Designing a minibinder against a Halomonas PemK family protein

The starting design is an 87-residue minibinder, set against a PemK family protein from an unclassified Halomonas.

Target sequence: MANSPLSALVGGVLLVWWPEDENPNLPGPKYRPGYVLDIDMSAKKVLLAYGTTQRLDVQAAGEMVVTHDEMPTLKQDTKFCFRRTKWIPLSPAFLSKSQSGVDVIYVGPVPLARADDLLNAMQEARLITP

Starting binder: MSRLQELAERALEALERRDLRAVARVAREFEEAPKRPEYSTFLAKVAMSRLEWVLAESDPETGEPKGEQGRRSVEDAEEAAEVILRR

In silico complex, binder last:
Amino acid sequence: MANSPLSALVGGVLLVWWPEDENPNLPGPKYRPGYVLDIDMSAKKVLLAYGTTQRLDVQAAGEMVVTHDEMPTLKQDTKFCFRRTKWIPLSPAFLSKSQSGVDVIYVGPVPLARADDLLNAMQEARLITP
Amino acid sequence: MSRLQELAERALEALERRDLRAVARVAREFEEAPKRPEYSTFLAKVAMSRLEWVLAESDPETGEPKGEQGRRSVEDAEEAAEVILRR
């Protein structure tokens, strides 16, 4: 049942220690935004699309920039790369900012004013079909 | 009118009335909607999630949103429902 804050996260942004390609099952060295595409409560995993504050002027297929102005809870304009997704364990090791495990950061829901752009980026990444 | 558009209309009505039992029922129905590899399946998951925030951020006795986070949760849920209705 969807009575917990975790089940309510789809369409928003979590901060995550994004795994390196070389070590896909371990938390990575940088704490960065991930767009929440789905949650699998039975497997206790969240599907995230990679977010970066770099190279915002370059938007390849499957990418969409969300600006701070349109989503004030983001600290910086962020590009979400929908071709780069991973299922991430719902655990403090991947999601908590601190080693104590109590600082999971949900940045908030991404506004849907640009829903058509969002869906187009997801289609370009082949996450959804037309 | 599609099933998801019917749910979106019911969500807007429940939110307007502050009827949290109706909000919960609609959220469950979005969750149980047929899953397909289409944009409407993703939008249904978003709508379900936004309605869950409304449940978490509203007074369970009165149905009124609690503070700014409650008001924003209602606006976010209405936005998701309206996106579904336009499509």

Binder helix 3 lies across target S7, A8, V10, Y35, L37 and D38 and reaches L119 and M122. The loop before it meets target T129, while helix 4 and the binder's tail cover the target's P111 to L119 region. All structures and outcomes here come from computer prediction, with no laboratory measurement. Each variant is made from, and compared with, the best design so far.

1. Q: I'm tempted to drop R28M+P37M+E79L+R87I. Binder R28 has no lasting contact, P37 hydrogen-bonds to target T129, E79 to the backbone of target L112 and A113, and R87 forms a salt bridge with target D116. Would I miss a better binder? A: No, predicted binding declines sharply, and the binder cannot be placed reliably. Leucine cannot make E79's hydrogen bonds, a plausible cost, though the other replacements may contribute.

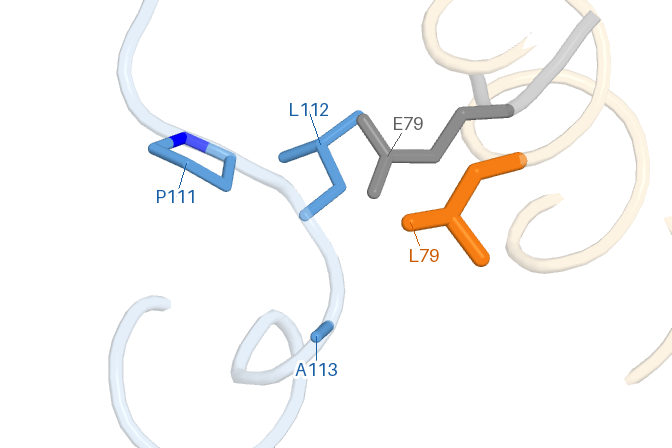
E79L beside target P111, L112 and A113, with the old side chain gray, the new one orange and target residues blue. Each close-up shows one of several predicted models, with close polar atoms joined by dashes; the text goes by what most predictions agree on, which may be fewer bonds.

2. Q: Should R28K+M48F+R50P+E52N be considered a predicted gain of binding? Binder R28 is free of steady contacts, M48 grazes target S7, R50 hydrogen-bonds to the backbone of target G11 and V110, and E52 rests on target A8. A: No, it is a large predicted loss, with no dependable binding geometry. Proline removes R50's hydrogen-bonding side chain and probably disturbs helix 3, making it the leading suspect.

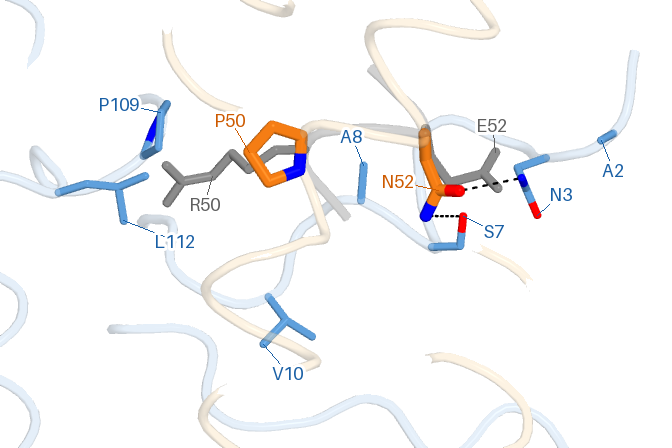
E52N and R50P, with target S7, A8, V10, P109 and L112.

3. Q: Could M48F+S49V+E79I+A80F cost the binder some grip? Binder S49 hydrogen-bonds to the backbone of target S7 and V10, and E79 to that of L112 and A113. Binder M48 and A80 brush target S7 and L112, respectively. A: Yes, the modelled grip loosens greatly, and the placement becomes uncertain. Hydrophobic side chains at 49 and 79 would leave those backbone groups without partners, and the phenylalanines may add crowding.

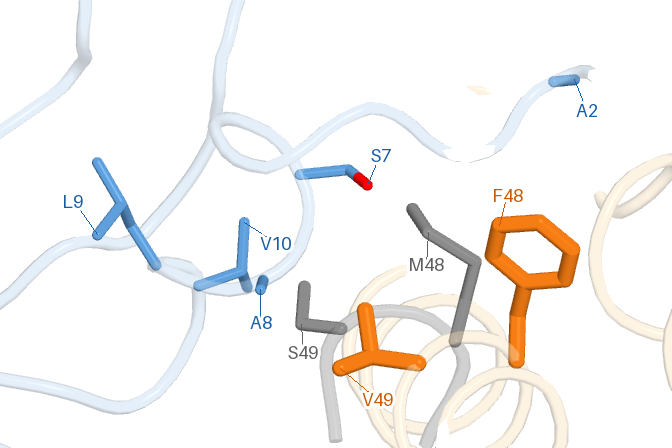
S49V and M48F, with target S7, A8, L9 and V10.

4. Q: Is S49W alone predicted to be favourable or unfavourable? Besides its hydrogen bonds, binder S49 nestles against target A8 and V10. A: Unfavourable. The tryptophan reaches target V10, I39 and M41, but the serine's hydrogen bonds disappear, as do those from binder R50 to target V110 and binder W53 to target A8. The added hydrophobic contact apparently cannot repay the loss of a small, polar fit.

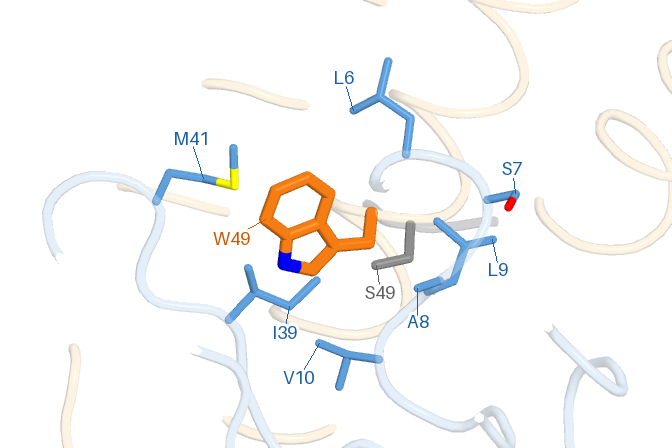
S49W, with target S7, A8, V10, I39 and M41.

5. Q: Would dropping K45T+S49R+D76A+E79A mean missing a better binder? Binder K45 forms a salt bridge with target D38, D76 skims target P109, and S49 and E79 hold the target's backbone. A: No, computed binding falls steeply, and no trustworthy arrangement emerges. Threonine cannot form the salt bridge, alanine cannot supply E79's hydrogen bonds, and arginine may be too large at 49. These possible costs cannot be separated.

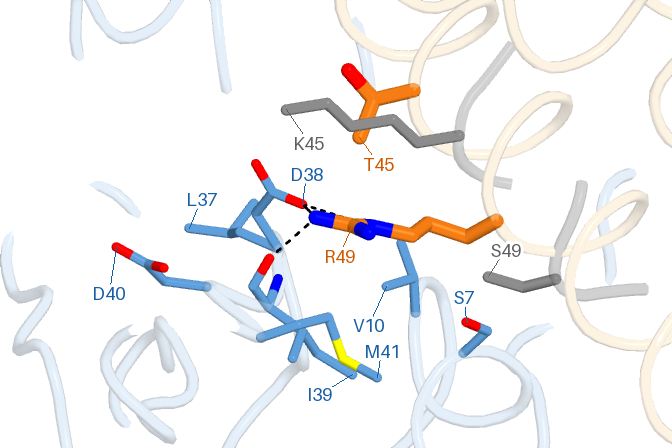
S49R and K45T, with target S7, V10, L37 and D38.

6. Q: Does R28F+F42Y+W53M+V83I count as a gain-of-binding variant? Binder R28 has no regular partner. Binder F42 sits against target Y35, L37 and M122, W53 against target A8 and Y106, and V83 against target L112 and A115. A: No, it is predicted to lose heavily. Binder Y42 hydrogen-bonds to target Y35 but leaves L37, M53 loses hold of the target, and I83 keeps the valine's partners. A hydroxyl may fit poorly in the largely hydrophobic patch around binder position 42, though it is not tested alone.

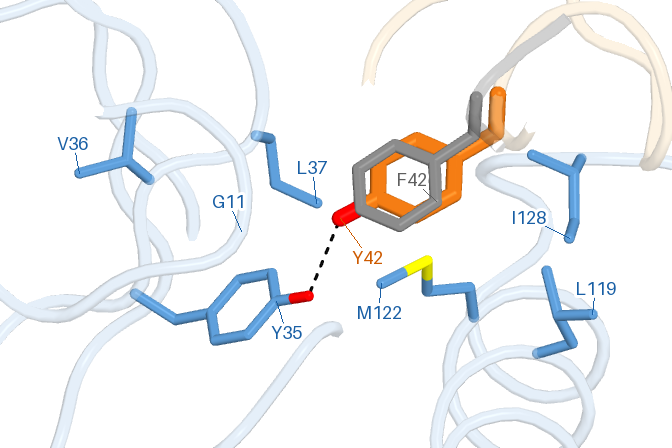
F42Y, with target Y35, L37, L119 and M122.

7. Q: Could R28H loosen the grip? Binder R28, in helix 2, makes no sustained contact with the target. A: No, the predicted grip stays about as before, and the replacement is not kept. Histidine finds no steady partner either, suggesting that this position matters little to the interface.

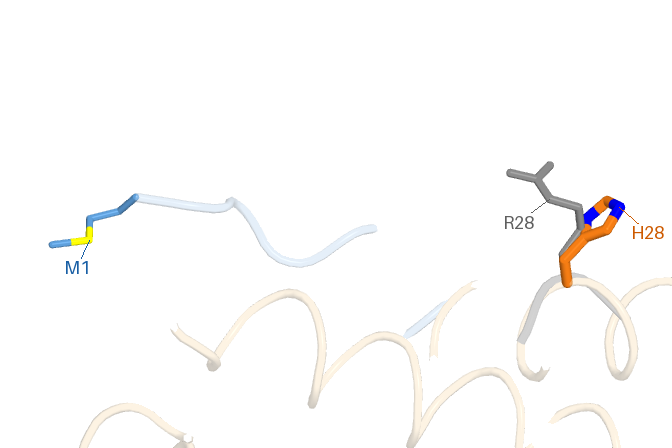
R28H, with target M1.

8. Q: Is Y39I+S49A+W53F+E79K favourable or unfavourable? Binder Y39 leans on target L119, while S49, W53 and E79 all hydrogen-bond to the target's backbone. A: Unfavourable, as modelled. Binder I39 adds contacts with target I128 and T129, and F53 touches target M1 and Y106. However, A49, F53 and K79 make none of their predecessors' hydrogen bonds, which may outweigh the additions.

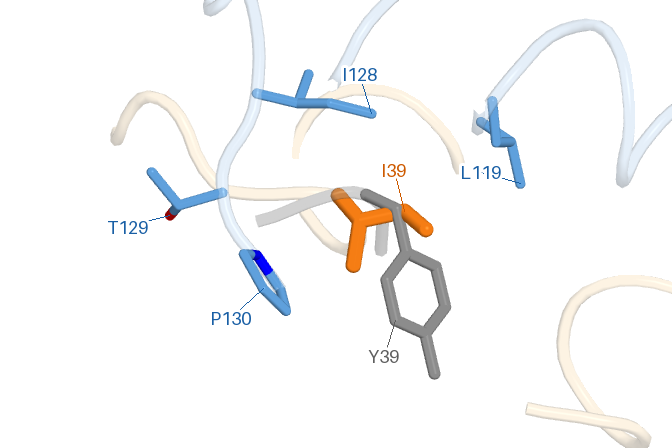
Y39I, with target L119, I128, T129 and P130.

9. Q: I'm tempted to drop A22G+V26I+E38R+S40R. Binder E38 only brushes target I128 and T129, and A22, V26 and S40 have no steady partners. Would I miss a better binder? A: Yes, keep it; it is predicted to bind better and becomes the best design so far. The contacts do not explain why, since binder R38 merely skims target L127 to T129 and the other three still make no lasting contact. Added positive charge or an adjusted fold might help.

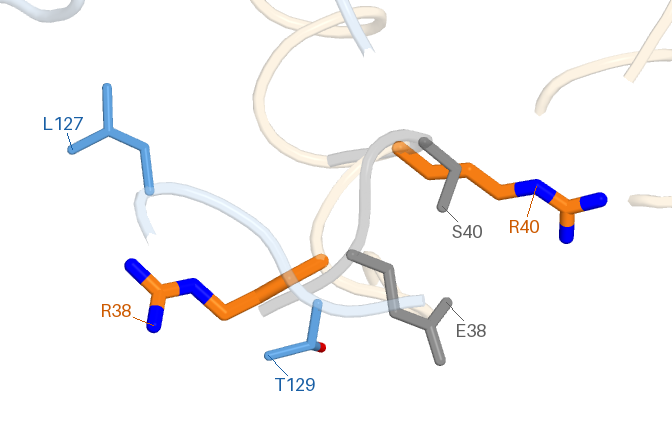
E38R and S40R, with target L127 and T129.

10. Q: Should R38E+L43P+M48Y+A81L be considered a gain? Binder R38 grazes the target's tail, L43 lies against target L119, M48 brushes target S7, and A81 has no steady contact. A: No, the predicted loss is large. Binder P43 still meets target L119 and Y48 settles against target S7, but binder R50 and W53 lose their hydrogen bonds to target V110 and A8. Proline may distort helix 3, and reversing the charge at 38 could also matter.

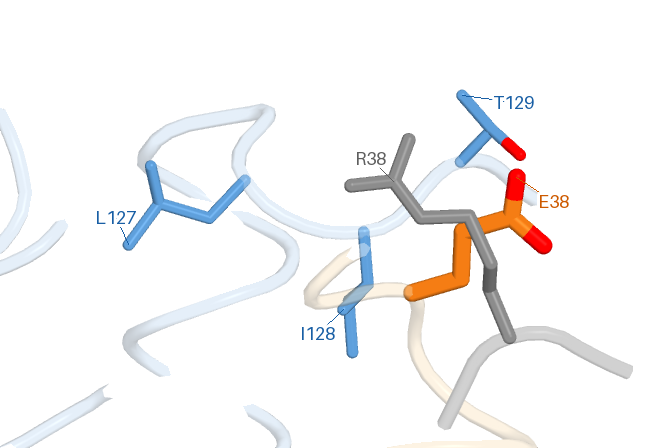
R38E, with target L127, I128 and T129.

11. Q: Could Y39L+K45H+E79D cost some grip? Binder Y39 now rests on target I128, K45 touches target V10 and pairs with D38, and E79 holds the backbone of target L112 and A113. A: Yes, the computed grip weakens severely. Binder L39 keeps target I128, but H45 loses the salt bridge and D79 the hydrogen bonds. Aspartate has glutamate's charge but is shorter, so reach probably matters at 79.

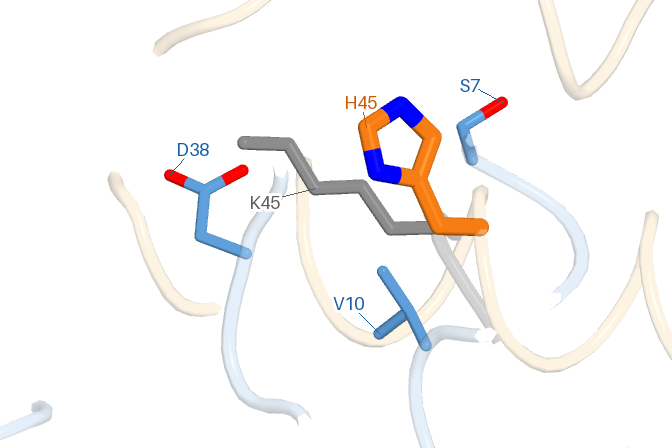
K45H, with target S7, V10 and D38.

12. Q: State whether K45R+E52P+E79D is favourable or unfavourable. Binder K45 pairs with target D38, E52 hydrogen-bonds to target S7 and A8, and E79 to target L112 and A113. A: Strongly unfavourable in the prediction. Binder R45 preserves the salt bridge, but P52 only rests on target A8 and D79 disengages. The likelier causes are the shortened acid and another proline in helix 3.

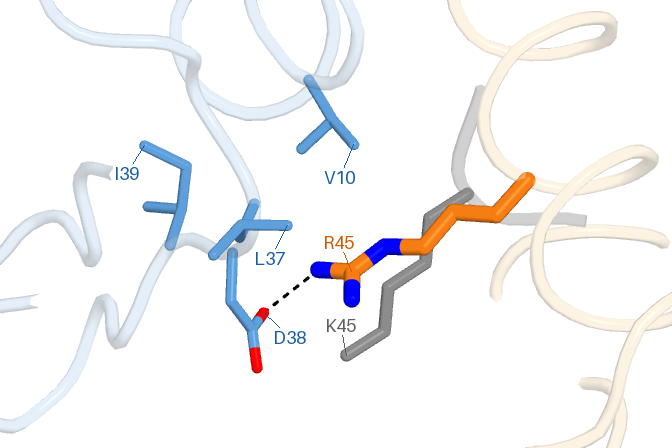
K45R, with target V10, L37, D38 and I39.

13. Q: Would dropping E52K mean missing a better binder? Binder E52 hydrogen-bonds to target S7 and the backbone of A8. A: Yes, predicted binding improves, and this becomes the best design so far. Lysine keeps a hydrogen bond to target S7 and lies against A8, while binder Y39 gains a backbone hydrogen bond with target T129. The gain belongs to this one replacement, but its mechanism is unclear; charge or a subtle shift in seating may contribute.

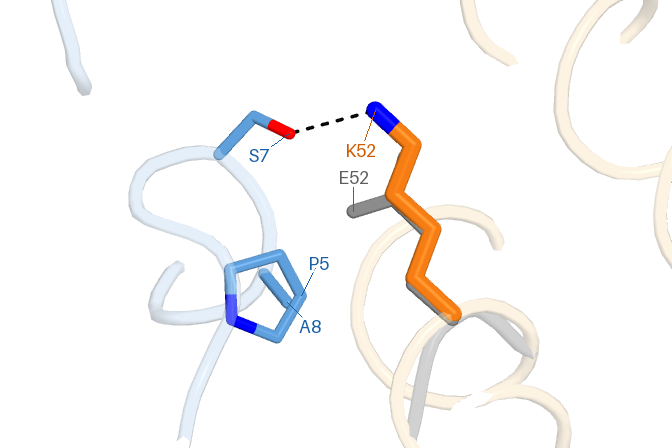
E52K, with target P5, S7 and A8.

14. Q: Is K45R+R50K+E79Y a gain-of-binding variant? Binder K45 pairs with target D38, R50 hydrogen-bonds to the backbone of target V110 and touches L112, and E79 holds target L112 and A113. A: No, it loses a great deal of predicted binding, and its position on the target is unresolved. Arginine at 45 keeps the salt bridge in variant 12, so suspicion falls more on losing R50's forked, hydrogen-bonding tip and E79's carboxylate.

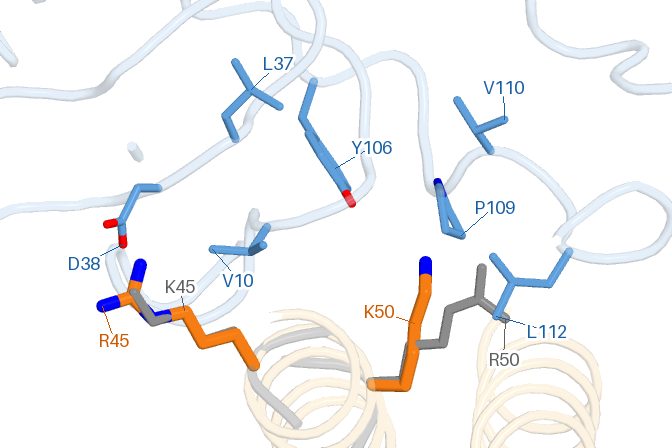
R50K and K45R laid onto the earlier design's pose, with target V10, D38, V110 and L112.

15. Q: Could Y39F+W53L+R87F cost some grip? Binder Y39 contacts target L119 and I128 to P130, W53 contacts target N3, S4, A8 and Y106, and R87 forms a salt bridge with target D116. A: No, the modelled grip tightens, giving a new best design so far. Binder F39 extends its contacts to target Q123, and F87 lies against target D116 and L119, while L53 hardly reaches the target. Better hydrophobic coverage around target L119 may be the reason, though no replacement can take sole credit.

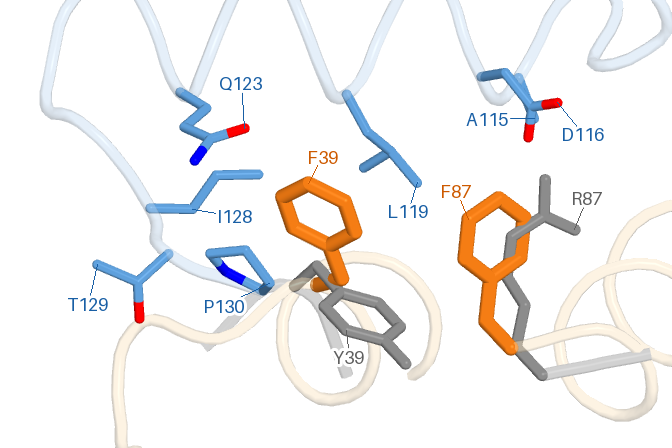
Y39F and R87F, with target D116, L119, Q123 and I128 to P130.

16. Q: Is P37A+R38M+A80T favourable or unfavourable? Binder P37 makes a backbone hydrogen bond with target T129, R38 skims the target's tail, and A80 brushes target L112. A: It is predicted to be very unfavourable, with no reliable placement. Proline may hold the loop in shape for target T129, but the lost charge at 38 or a branched side chain at 80 could also be responsible.

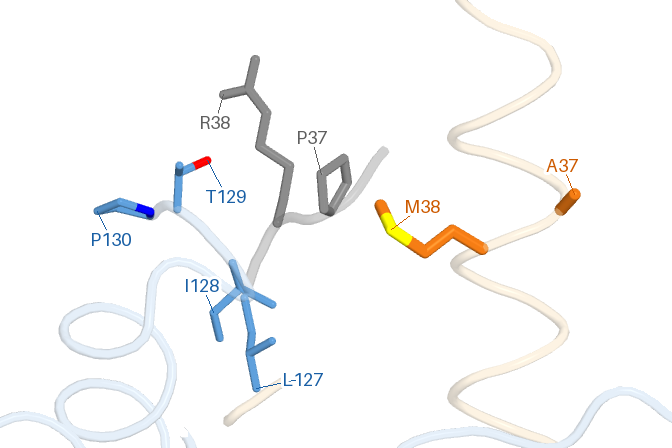
P37A and R38M laid onto the earlier design's pose, with target L127 to P130.

The best design overall is variant 15, which carries A22G+V26I+E38R+Y39F+S40R+E52K+W53L+R87F. Its interface is confidently modelled, and its predicted binding is far better than the starting design's.

Final binder: MSRLQELAERALEALERRDLRGVARIAREFEEAPKRPRFRTFLAKVAMSRLKLVLAESDPETGEPKGEQGRRSVEDAEEAAEVILRF

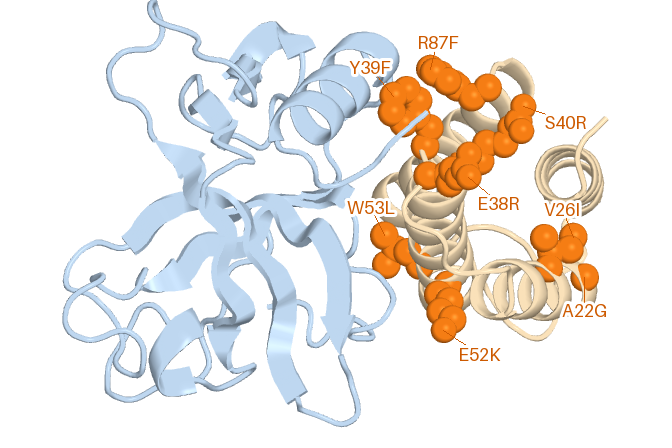
The final complex, with the target pale blue, the binder pale orange and side chains that differ from the start as orange spheres.

For this target, the predictions favour hydrophobic coverage combined with well-placed polar side chains. Binder F39, L43 and F87 gather around target L119, F42 covers target V10, Y35, L37 and M122, and V83 meets target L112. The polar anchors are a small serine at 49 for the backbone of target S7 and V10, arginine at 50 for that of V110, and a full-length glutamate at 79 for that of L112 and A113. A long basic side chain at 45 pairs with target D38, lysine beats glutamate at 52, and the backbone at 37 and 39 holds target T129.

The predictions argue against bulk at 49, prolines within helix 3, replacing E79 and disturbing the loop at 37 and 38. Only the first rests on a single replacement; the rest are inferred from combinations. Binder W53 and the R87 salt bridge can both be given up, at least alongside Y39F.